The target is sperm-specific class P protein 16 from Rhabditida: MSLTADPPACTVPAAGGSSTHKLVNGGADKLIFKIKSSNNNEYRIVPVFGFVDPSGSKDVVITRTAGAPKEDKLVVHFAPAPADATDAQAAFAAVTPAGTVTIPMSATA

The starting binder is an antibody Fv: VH: QVQLVQSGAEVKKPGASVKVSCKGSGYTFTDHYMHWVRQAPGQRLEWIGEILPGDGYTKYNQKFKGRVTLTVDISASTAYMELSSLRSEDTAVYYCARQHDQVHYQRIDIWGQGTLVTVSS VL: DVVMTQSPLSLPVTPGEPASISCRSSQSVTSGFGNSNLNWYLQKPGQSPQLLIYGASNRASGVPDRFSGSGSGTDFTLKISRVEAEDVGVYYCMQDYGYPPTFGQGTKVEIK

Backbone model:
């Protein structure tokens, strides 16, 4: 039913760094997710697709390379996982997203 | 189907301003940067700037510093580009263009039909 | 600004023949993660640009497999294995790595 991010925001040096965020599933349904990013030049996100078990969490690592600071965001789209799905990228293609989590990304000079 | 539909052609005198609109449909407007690019006759495509709807973030090509303003109306899914203090060399086709939101691959993927702005005395 | 230089600027072709377009950047457009932020667009007569290739070598959705891209760093190539009449127009390379993003001069492909 709901997905949250902990910590809820990403702050890393503009010169580069990493931040780890837990996607926390507070509900009873297994969730499937896909992550979108507003800045694909300076950030790598692992994983981009995944599942979060009921009452579980999944780590997402945000890594930045050097670049000019600007305000950016990740948007995590999620929905109940299709039954018996094992490949999140393939399965997400047939899913209607049910909600989003936004993680603001700031780079410090 | 993702679409960007721009306002119609404009004729302006030097020193005036122009505001071009770009309505997006078929996608989540606030997930994607909107870019503005122009093409003067016989010239390269030239990037003007970008805006991320809802965040207040803009970035401008320094060539246009002080003359260009990018805004959005989120409720209308519409982006605007205003260019002031127009000169004859600003005569061009102006495009809005959407940035794809696929992680790890930045690209402008969908373009509006273009808006001809003619600046003549 | 990163200067993008295309060669040739005019490319008359016979239908069914291959075509090759070169794009050079004045500095590397490869990110710290190793991807090349180099895109190719086609502007057909009377139309807005359309994306053909992104990330130097990835075909955009709906683009025929006769189009291919290659290269890294500062040197990139777009190839059309067999030119068709619908391929006429102006081809642009674009770097989307540094600010401002910049385009090449264009290569006009036309039937001779």
């Amino acid at each position: 039913m709901s997905l949250t991010a902990d910590p809820p925001a990403c702050t890393v040096p503009a010169a580069g760094g990493s931040s780890t965020h837990k996607l926390v599933n507070g509900g009873a349904d297994k969730l499937i997710f896909k992550i979108k990013s507003s800045n694909n030049n300076e950030y790598r996100i692992v994983p981009v697709f995944g599942f979060v078990d009921p009452s579980g969490s999944k780590d997402v690592v945000i890594t930045r390379t050097a670049g000019a600071p600007k305000e950016d965001k990740l948007v995590v789209h999620f929905a109940p996982a299709p039954a018996d799905a094992t490949d999140a990228q393939a399965a997400f293609a047939a899913v209607t997203p049910a909600g989003t989590v936004t993680i603001p990304m700031s780079a410090t000079a | 189907q993702v679409q960007l539909v721009q306002s119609g052609a404009e004729v302006k005198k030097p020193g005036a301003s122009v505001k071009v609109s770009c309505k997006g449909s078929g996608y989540t407007f606030t997930d994607h940067y909107m870019h503005w690019v122009r093409q003067a006759p016989g010239q390269r495509l030239e990037w003007i700037g970008e805006i991320l709807p809802g965040d207040g973030y803009t970035k401008y090509n320094q060539k246009f510093k002080g003359r260009v303003t990018l805004t959005v109306d989120i409720s209308a899914s519409t982006a605007y580009m205003e260019l002031s203090s127009l000169r004859s060399e600003d005569t061009a086709v102006y495009y809005c263009a959407r940035q794809h939101d696929q992680v790890h691959y930045q690209r402008i993927d969908i373009w509006g039909q273009g808006t001809l702005v003619t600046v003549s005395s | 600004d990163v200067v993008m230089t295309q060669s040739p600027l005019s490319l008359p072709v016979t239908p069914g023949e291959p075509a090759s377009i070169s794009c050079r950047s004045s500095q590397s457009v490869t990110s710290g993660f190793g991807n090349s932020n180099l895109n190719w667009y086609l502007q057909k007569p009377g139309q807005s640009p359309q994306l053909l290739i992104y990330g130097a070598s990835n075909r955009a959705s709906g683009v025929p497999d006769r189009f291919s891209g290659s290269g890294s760093g500062t040197d990139f190539t777009l190839k059309i294995s067999r030119v068709e009449a619908e391929d006429v127009g102006v081809y642009y390379c674009m770097q989307d790595y540094g600010y401002p993003p910049t385009f090449g001069q264009g290569t006009k492909v036309e039937i001779k």

The site includes the target's strand residues Lys36, Lys70 and Lys73, a loop carrying Asn40 and Asn41, and a patch around Tyr43, Arg44 and Thr65. Antibody residues are marked VH or VL, and unmarked residues belong to the target. Numbering is sequential along each chain. All structures and changes in binding described here are computed, and none has been confirmed by measurement. Each trial is compared with the template, the best design so far.

What happens when VH H104M in CDR-H3 is paired with VL N35E in CDR-L1? Predicted affinity decreases. In the template, VH His104 lies against Arg44 and hydrogen bonds with Asn40 and the Ile45 backbone, while VL Asn35 hydrogen bonds to Arg44. The variant cannot be placed reliably on the target, and neither substitution can be blamed alone.

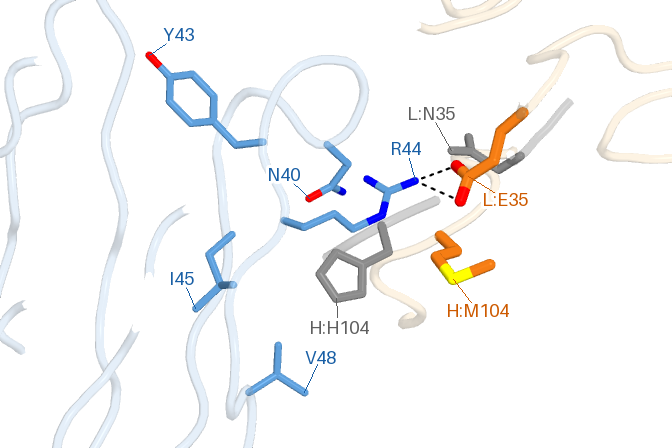
VH H104M and VL N35E near Asn40, Arg44 and Ile45, with old side chains gray, new ones orange and target residues blue. These views use one predicted model apiece and draw its polar contacts as dashes; the discussion ignores those that don't recur across predictions.

How does VL N35Y/Y99E, spanning CDR-L1 and CDR-L3, fare? It is predicted to strengthen binding greatly, and it becomes the template. VL Tyr35 gives up the hydrogen bond to Arg44 and finds no lasting partner, while VL Glu99 replaces a hydrogen bond to Lys70 with a salt bridge. Pairing opposite charges is the likelier source of the gain, although the two substitutions are not tested separately.

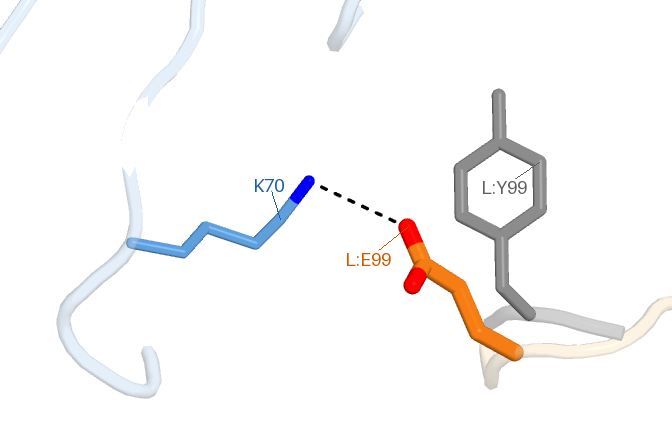
VL Y99E beside Lys70, with the old binder overlaid on the new pose.

What does VL D96L in CDR-L3 do? It is predicted to weaken binding. The backbone hydrogen bond to Asn41 survives, but VH His104 loses its bond to Ile45, and VH Gln106 loses its hold on Asn40. A hydrophobic side chain here may act indirectly, by unsettling CDR-H3.

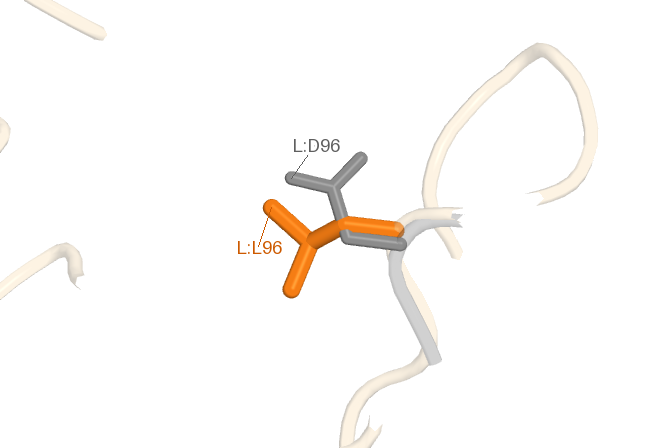
VL D96L, with no target residue close enough to be drawn.

What follows from VL F33V in CDR-L1? Predicted affinity decreases sharply. VL Phe33 rests against Glu42, Tyr43, Arg44, Thr63 and Thr65, and with valine no dependable binding arrangement emerges. A short, branched side chain probably cannot cover the surface that the broad ring spans.

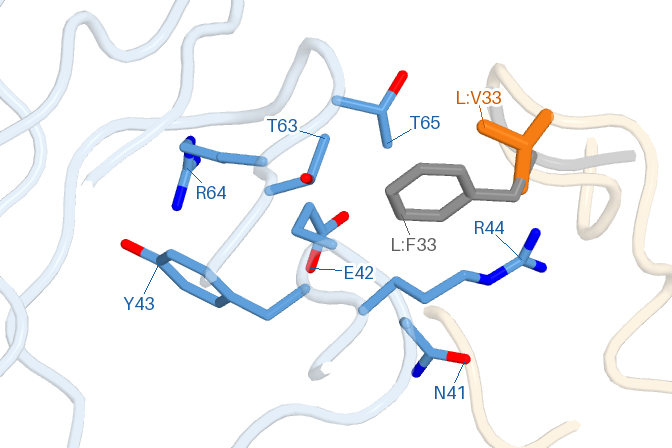
VL F33V overlaid on the earlier design's pose, near Tyr43, Arg44, Thr63 and Thr65.

What if VH L52D puts an acid into CDR-H2? Predicted affinity increases, and the substitution is carried forward. VH Leu52 only grazes Lys36 and His77, whereas VH Asp52 forms a salt bridge with Lys73. That pairing apparently outweighs losses elsewhere, including a salt bridge between VH Asp31 and Lys34.

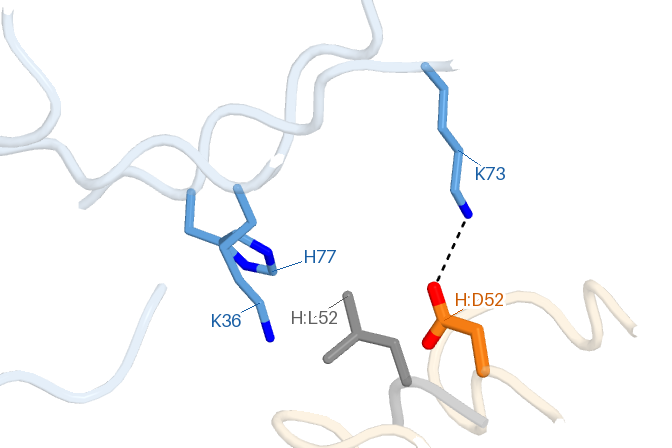
VH L52D among Lys36, Lys73 and His77.

How does the design respond to VL D96S/Y97E in CDR-L3? The pair is predicted to weaken binding greatly. Both positions still contact Asn41, but VL Glu97 brings a negative charge close to Glu42, and VH contacts with Lys36, Asn40 and Ile45 disappear. Repulsion is a plausible cause, though the serine may contribute too.

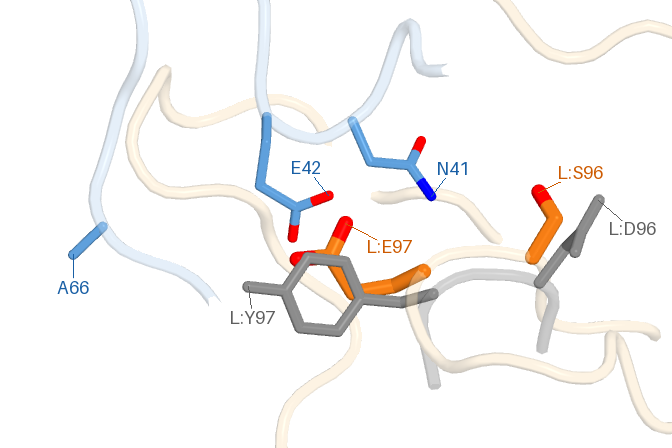
VL D96S/Y97E with Asn41, Glu42 and Ala66.

What comes of combining VH D52L with VL F33N? Predicted affinity decreases steeply. The combination removes both the aspartate that pairs with Lys73 and the ring that covers the Tyr43 patch. No trustworthy model of the complex results, and this trial alone cannot divide the loss between them.

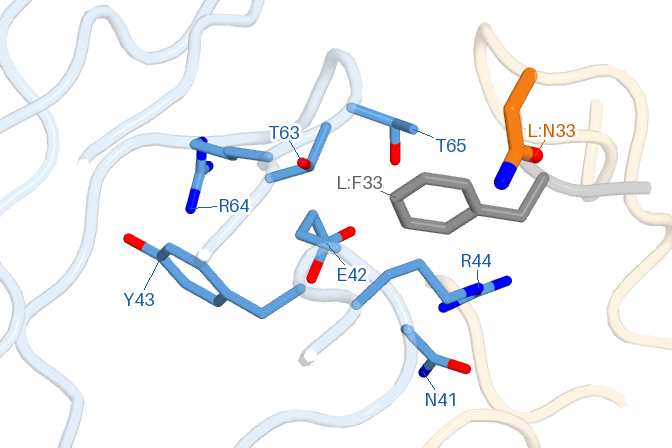
VL F33N near Glu42, Tyr43, Arg44 and Thr65.

And what does VL F33N do alone? It too is predicted to weaken binding greatly. Where the ring reaches Glu42 through Arg44 and Thr63 through Thr65, VL Asn33 touches only Thr65, with which it makes a backbone hydrogen bond. The antibody shifts, and VH His104 lets go of Arg44 and Ile45. New contacts, including a salt bridge from VH Lys59 to Asp72, evidently do not compensate.

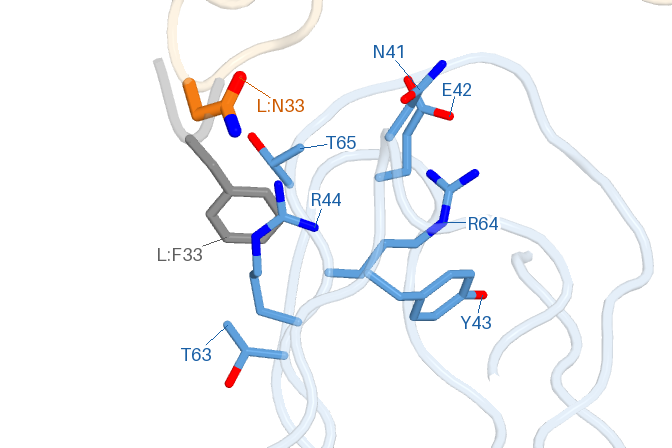
VL F33N with Asn41 through Arg44 and Thr63 through Thr65.

What is the effect of VH D55P in CDR-H2? Predicted affinity is about the same, so the template stays. VH Asp55 forms a salt bridge with Lys73, while the proline leans on Val75. VH Asp52 also switches from Lys73 to Lys36, and VH Tyr33 and VH Tyr57 gain packing, so gains and losses may cancel.

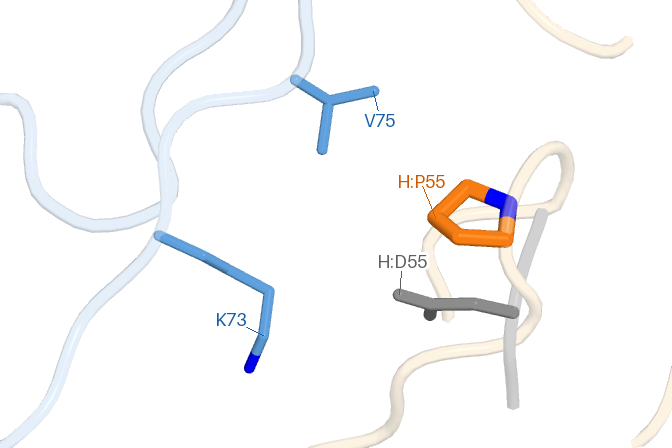
VH D55P beside Lys73 and Val75.

How does VH D31V in CDR-H1 turn out? It is predicted to strengthen binding and joins the template. VH Asp31 by now contacts the target only through a backbone hydrogen bond to Lys36, whereas valine sits against His77. The likely benefit is that a nonpolar contact replaces a charge with no steady partner.

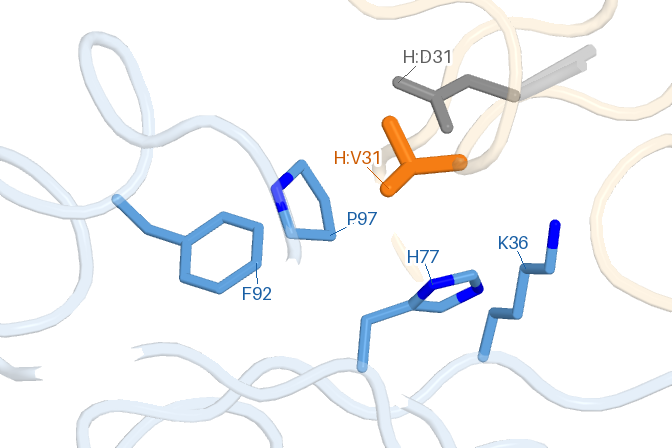
VH D31V with Lys36, His77, Phe92 and Pro97.

What about VH H32E/Q106S, in CDR-H1 and CDR-H3? Predicted affinity increases, and both substitutions are kept. VH His32 hardly reaches Lys36, but VH Glu32 forms a salt bridge with it. VH Ser106 retains the glutamine's hydrogen bond to Asn40 without its packing. VH Val31 gains contact with Pro97, and VH Asp101 with Lys36 and Asn40, while VH His104 loses a backbone bond to Asn40. The salt bridge may drive the gain, but the smaller serine could also help its loop settle.

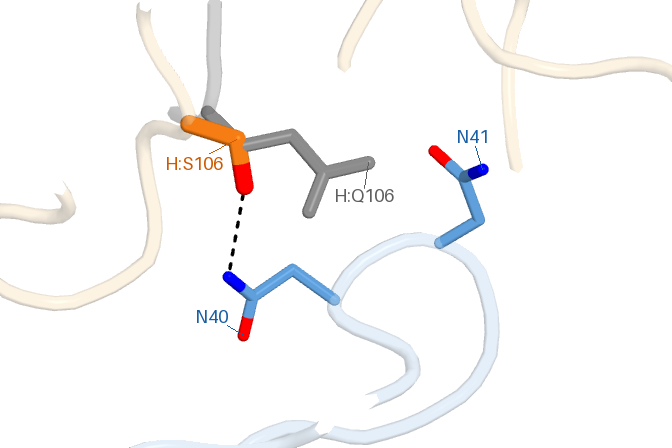
VH Q106S beside Asn40 and Asn41.

What does VH Q102D bring to CDR-H3? Predicted binding is essentially unchanged, and the substitution is left behind. Either side chain merely brushes Gln89, which suggests a peripheral position. VH Asp101 loses its bond to Asn40 and VH His104 its contact with Val48, at no evident cost.

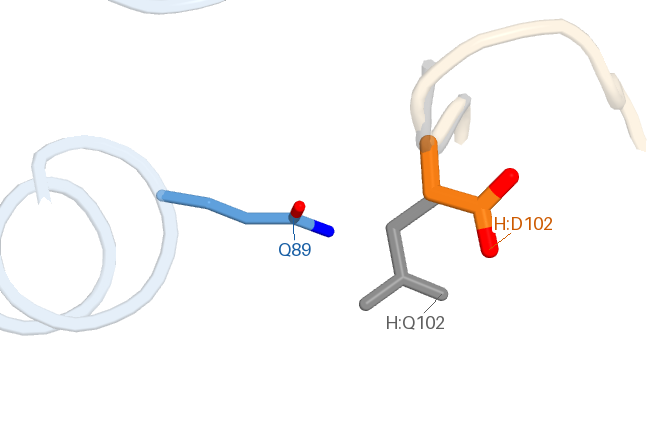
VH Q102D beside Gln89.

Where does VH H104G, in the same loop, lead? Predicted affinity decreases. The histidine lies against Arg44 and Val48 and hydrogen bonds to the Ile45 backbone, whereas glycine keeps no stable contact. Losing the side chain probably explains the result, and a more flexible loop may add to it.

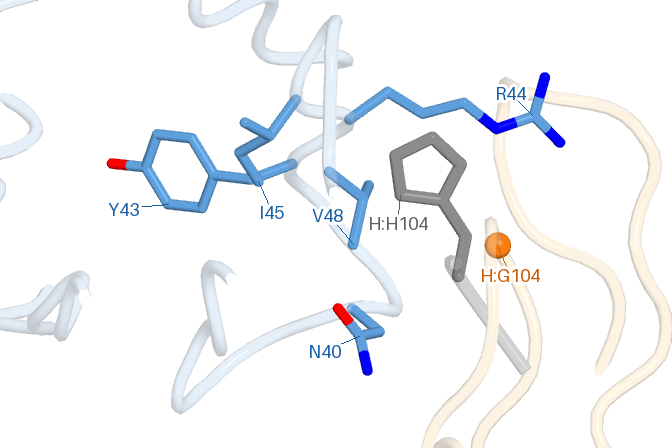
VH H104G near Arg44, Ile45 and Val48.

What results from VL S31G/D96N, in CDR-L1 and CDR-L3? Predicted affinity holds roughly level, and the template is retained. Glycine gives up only the serine's faint contact with Asn41 and Arg44, and VL Asn96 keeps the backbone bond to Asn41. Since leucine keeps that bond too yet fares worse, a polar side chain shaped like aspartate may be what suits this position.

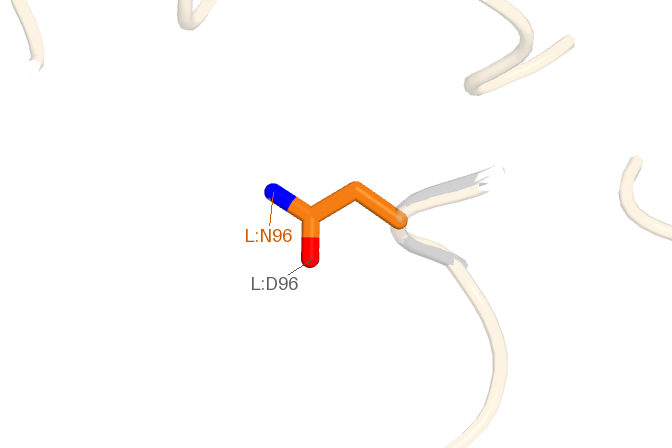
VL D96N, with no target residue near enough to show.

How does VH Y33K in CDR-H1 compare with the template? It is predicted to weaken binding. The tyrosine skims Lys36, Ser38 and Lys73, the lysine skims only the first two, and VH Asp101 loses its hydrogen bond to Asn40. These small changes explain little, though a positive charge near the target's lysines is plausibly unfavorable.

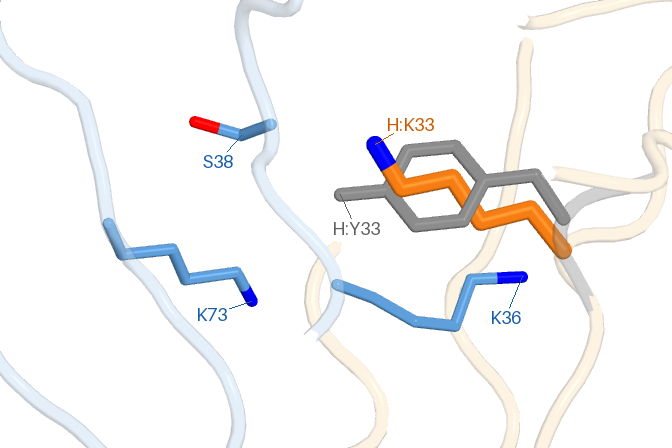
VH Y33K among Lys36, Ser38 and Lys73.

What happens when VH D101Q removes a charge from CDR-H3? Predicted affinity stays about the same, and the aspartate remains. Glutamine gives up the salt bridge with Lys36 but still lies against it, keeps the bonds to Lys34 and Asn40, and adds hydrogen bonds to the backbones of Ile35 and Ser37. These may offset both the lost charge pair and the bond that VH Ser106 no longer makes to Asn40.

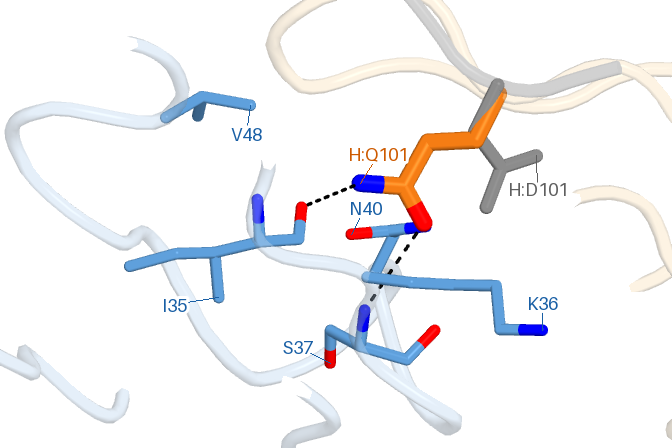
VH D101Q with Ile35, Lys36, Ser37 and Asn40.

How does VL F33L in CDR-L1 perform? It is predicted to weaken binding by a large margin. Leucine still meets Tyr43, Arg44 and Thr65 but misses Glu42, Thr63 and Arg64. Together with valine and asparagine, it suggests that this patch needs the breadth of a flat ring, and that hydrophobic character alone is not enough.

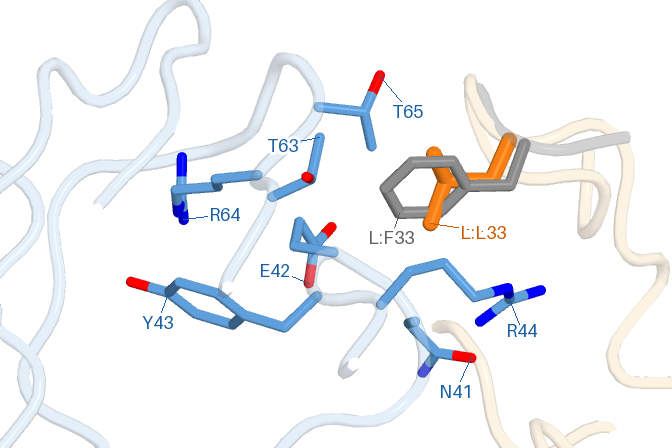
VL F33L with Asn41 through Arg44 and Thr63 through Thr65.

The best design overall comes from the eleventh trial, carries VH D31V/H32E/L52D/Q106S and VL N35Y/Y99E, and is predicted to bind far more strongly than the start: VH: QVQLVQSGAEVKKPGASVKVSCKGSGYTFTVEYMHWVRQAPGQRLEWIGEIDPGDGYTKYNQKFKGRVTLTVDISASTAYMELSSLRSEDTAVYYCARQHDQVHYSRIDIWGQGTLVTVSS VL: DVVMTQSPLSLPVTPGEPASISCRSSQSVTSGFGYSNLNWYLQKPGQSPQLLIYGASNRASGVPDRFSGSGSGTDFTLKISRVEAEDVGVYYCMQDYGEPPTFGQGTKVEIK

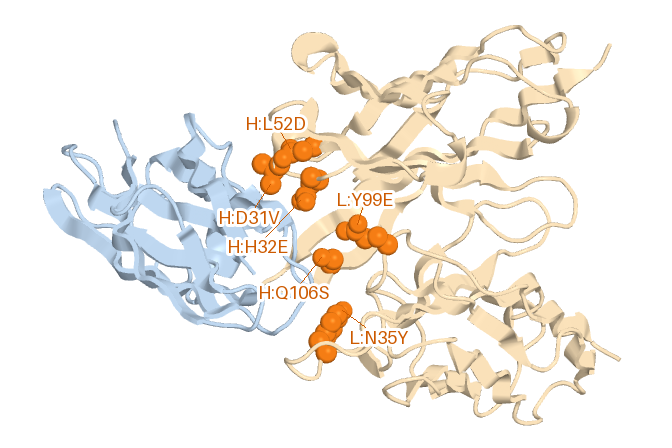
The final complex, with the target pale blue, the binder pale orange and side chains that differ from the start as orange spheres.

Against this target, the predictions favor two rings and a set of well-placed acids. VL Phe33 covers the patch from Glu42 to Arg44 and Thr63 to Thr65, and every replacement tried is very costly. VH His104 adds packing on Arg44 and Val48 and a hydrogen bond to Ile45. The acids face lysines: VL Glu99 pairs with Lys70, VH Asp52 and VH Asp55 with Lys73, and VH Glu32 and VH Asp101 with Lys36. Of these, VH Asp55 and VH Asp101 appear replaceable when other contacts form instead.

Around them, the predictions favor a small nonpolar residue at VH position 31, against His77 and Pro97, a hydrogen-bonding side chain at VH position 106 for Asn40, and aspartate or asparagine at VL position 96. They argue against shrinking VL Phe33, stripping away VH His104, placing leucine at VL position 96 or lysine at VH position 33, and probably against an acid beside Glu42. Added negative charge appears to help only where a target lysine is within reach.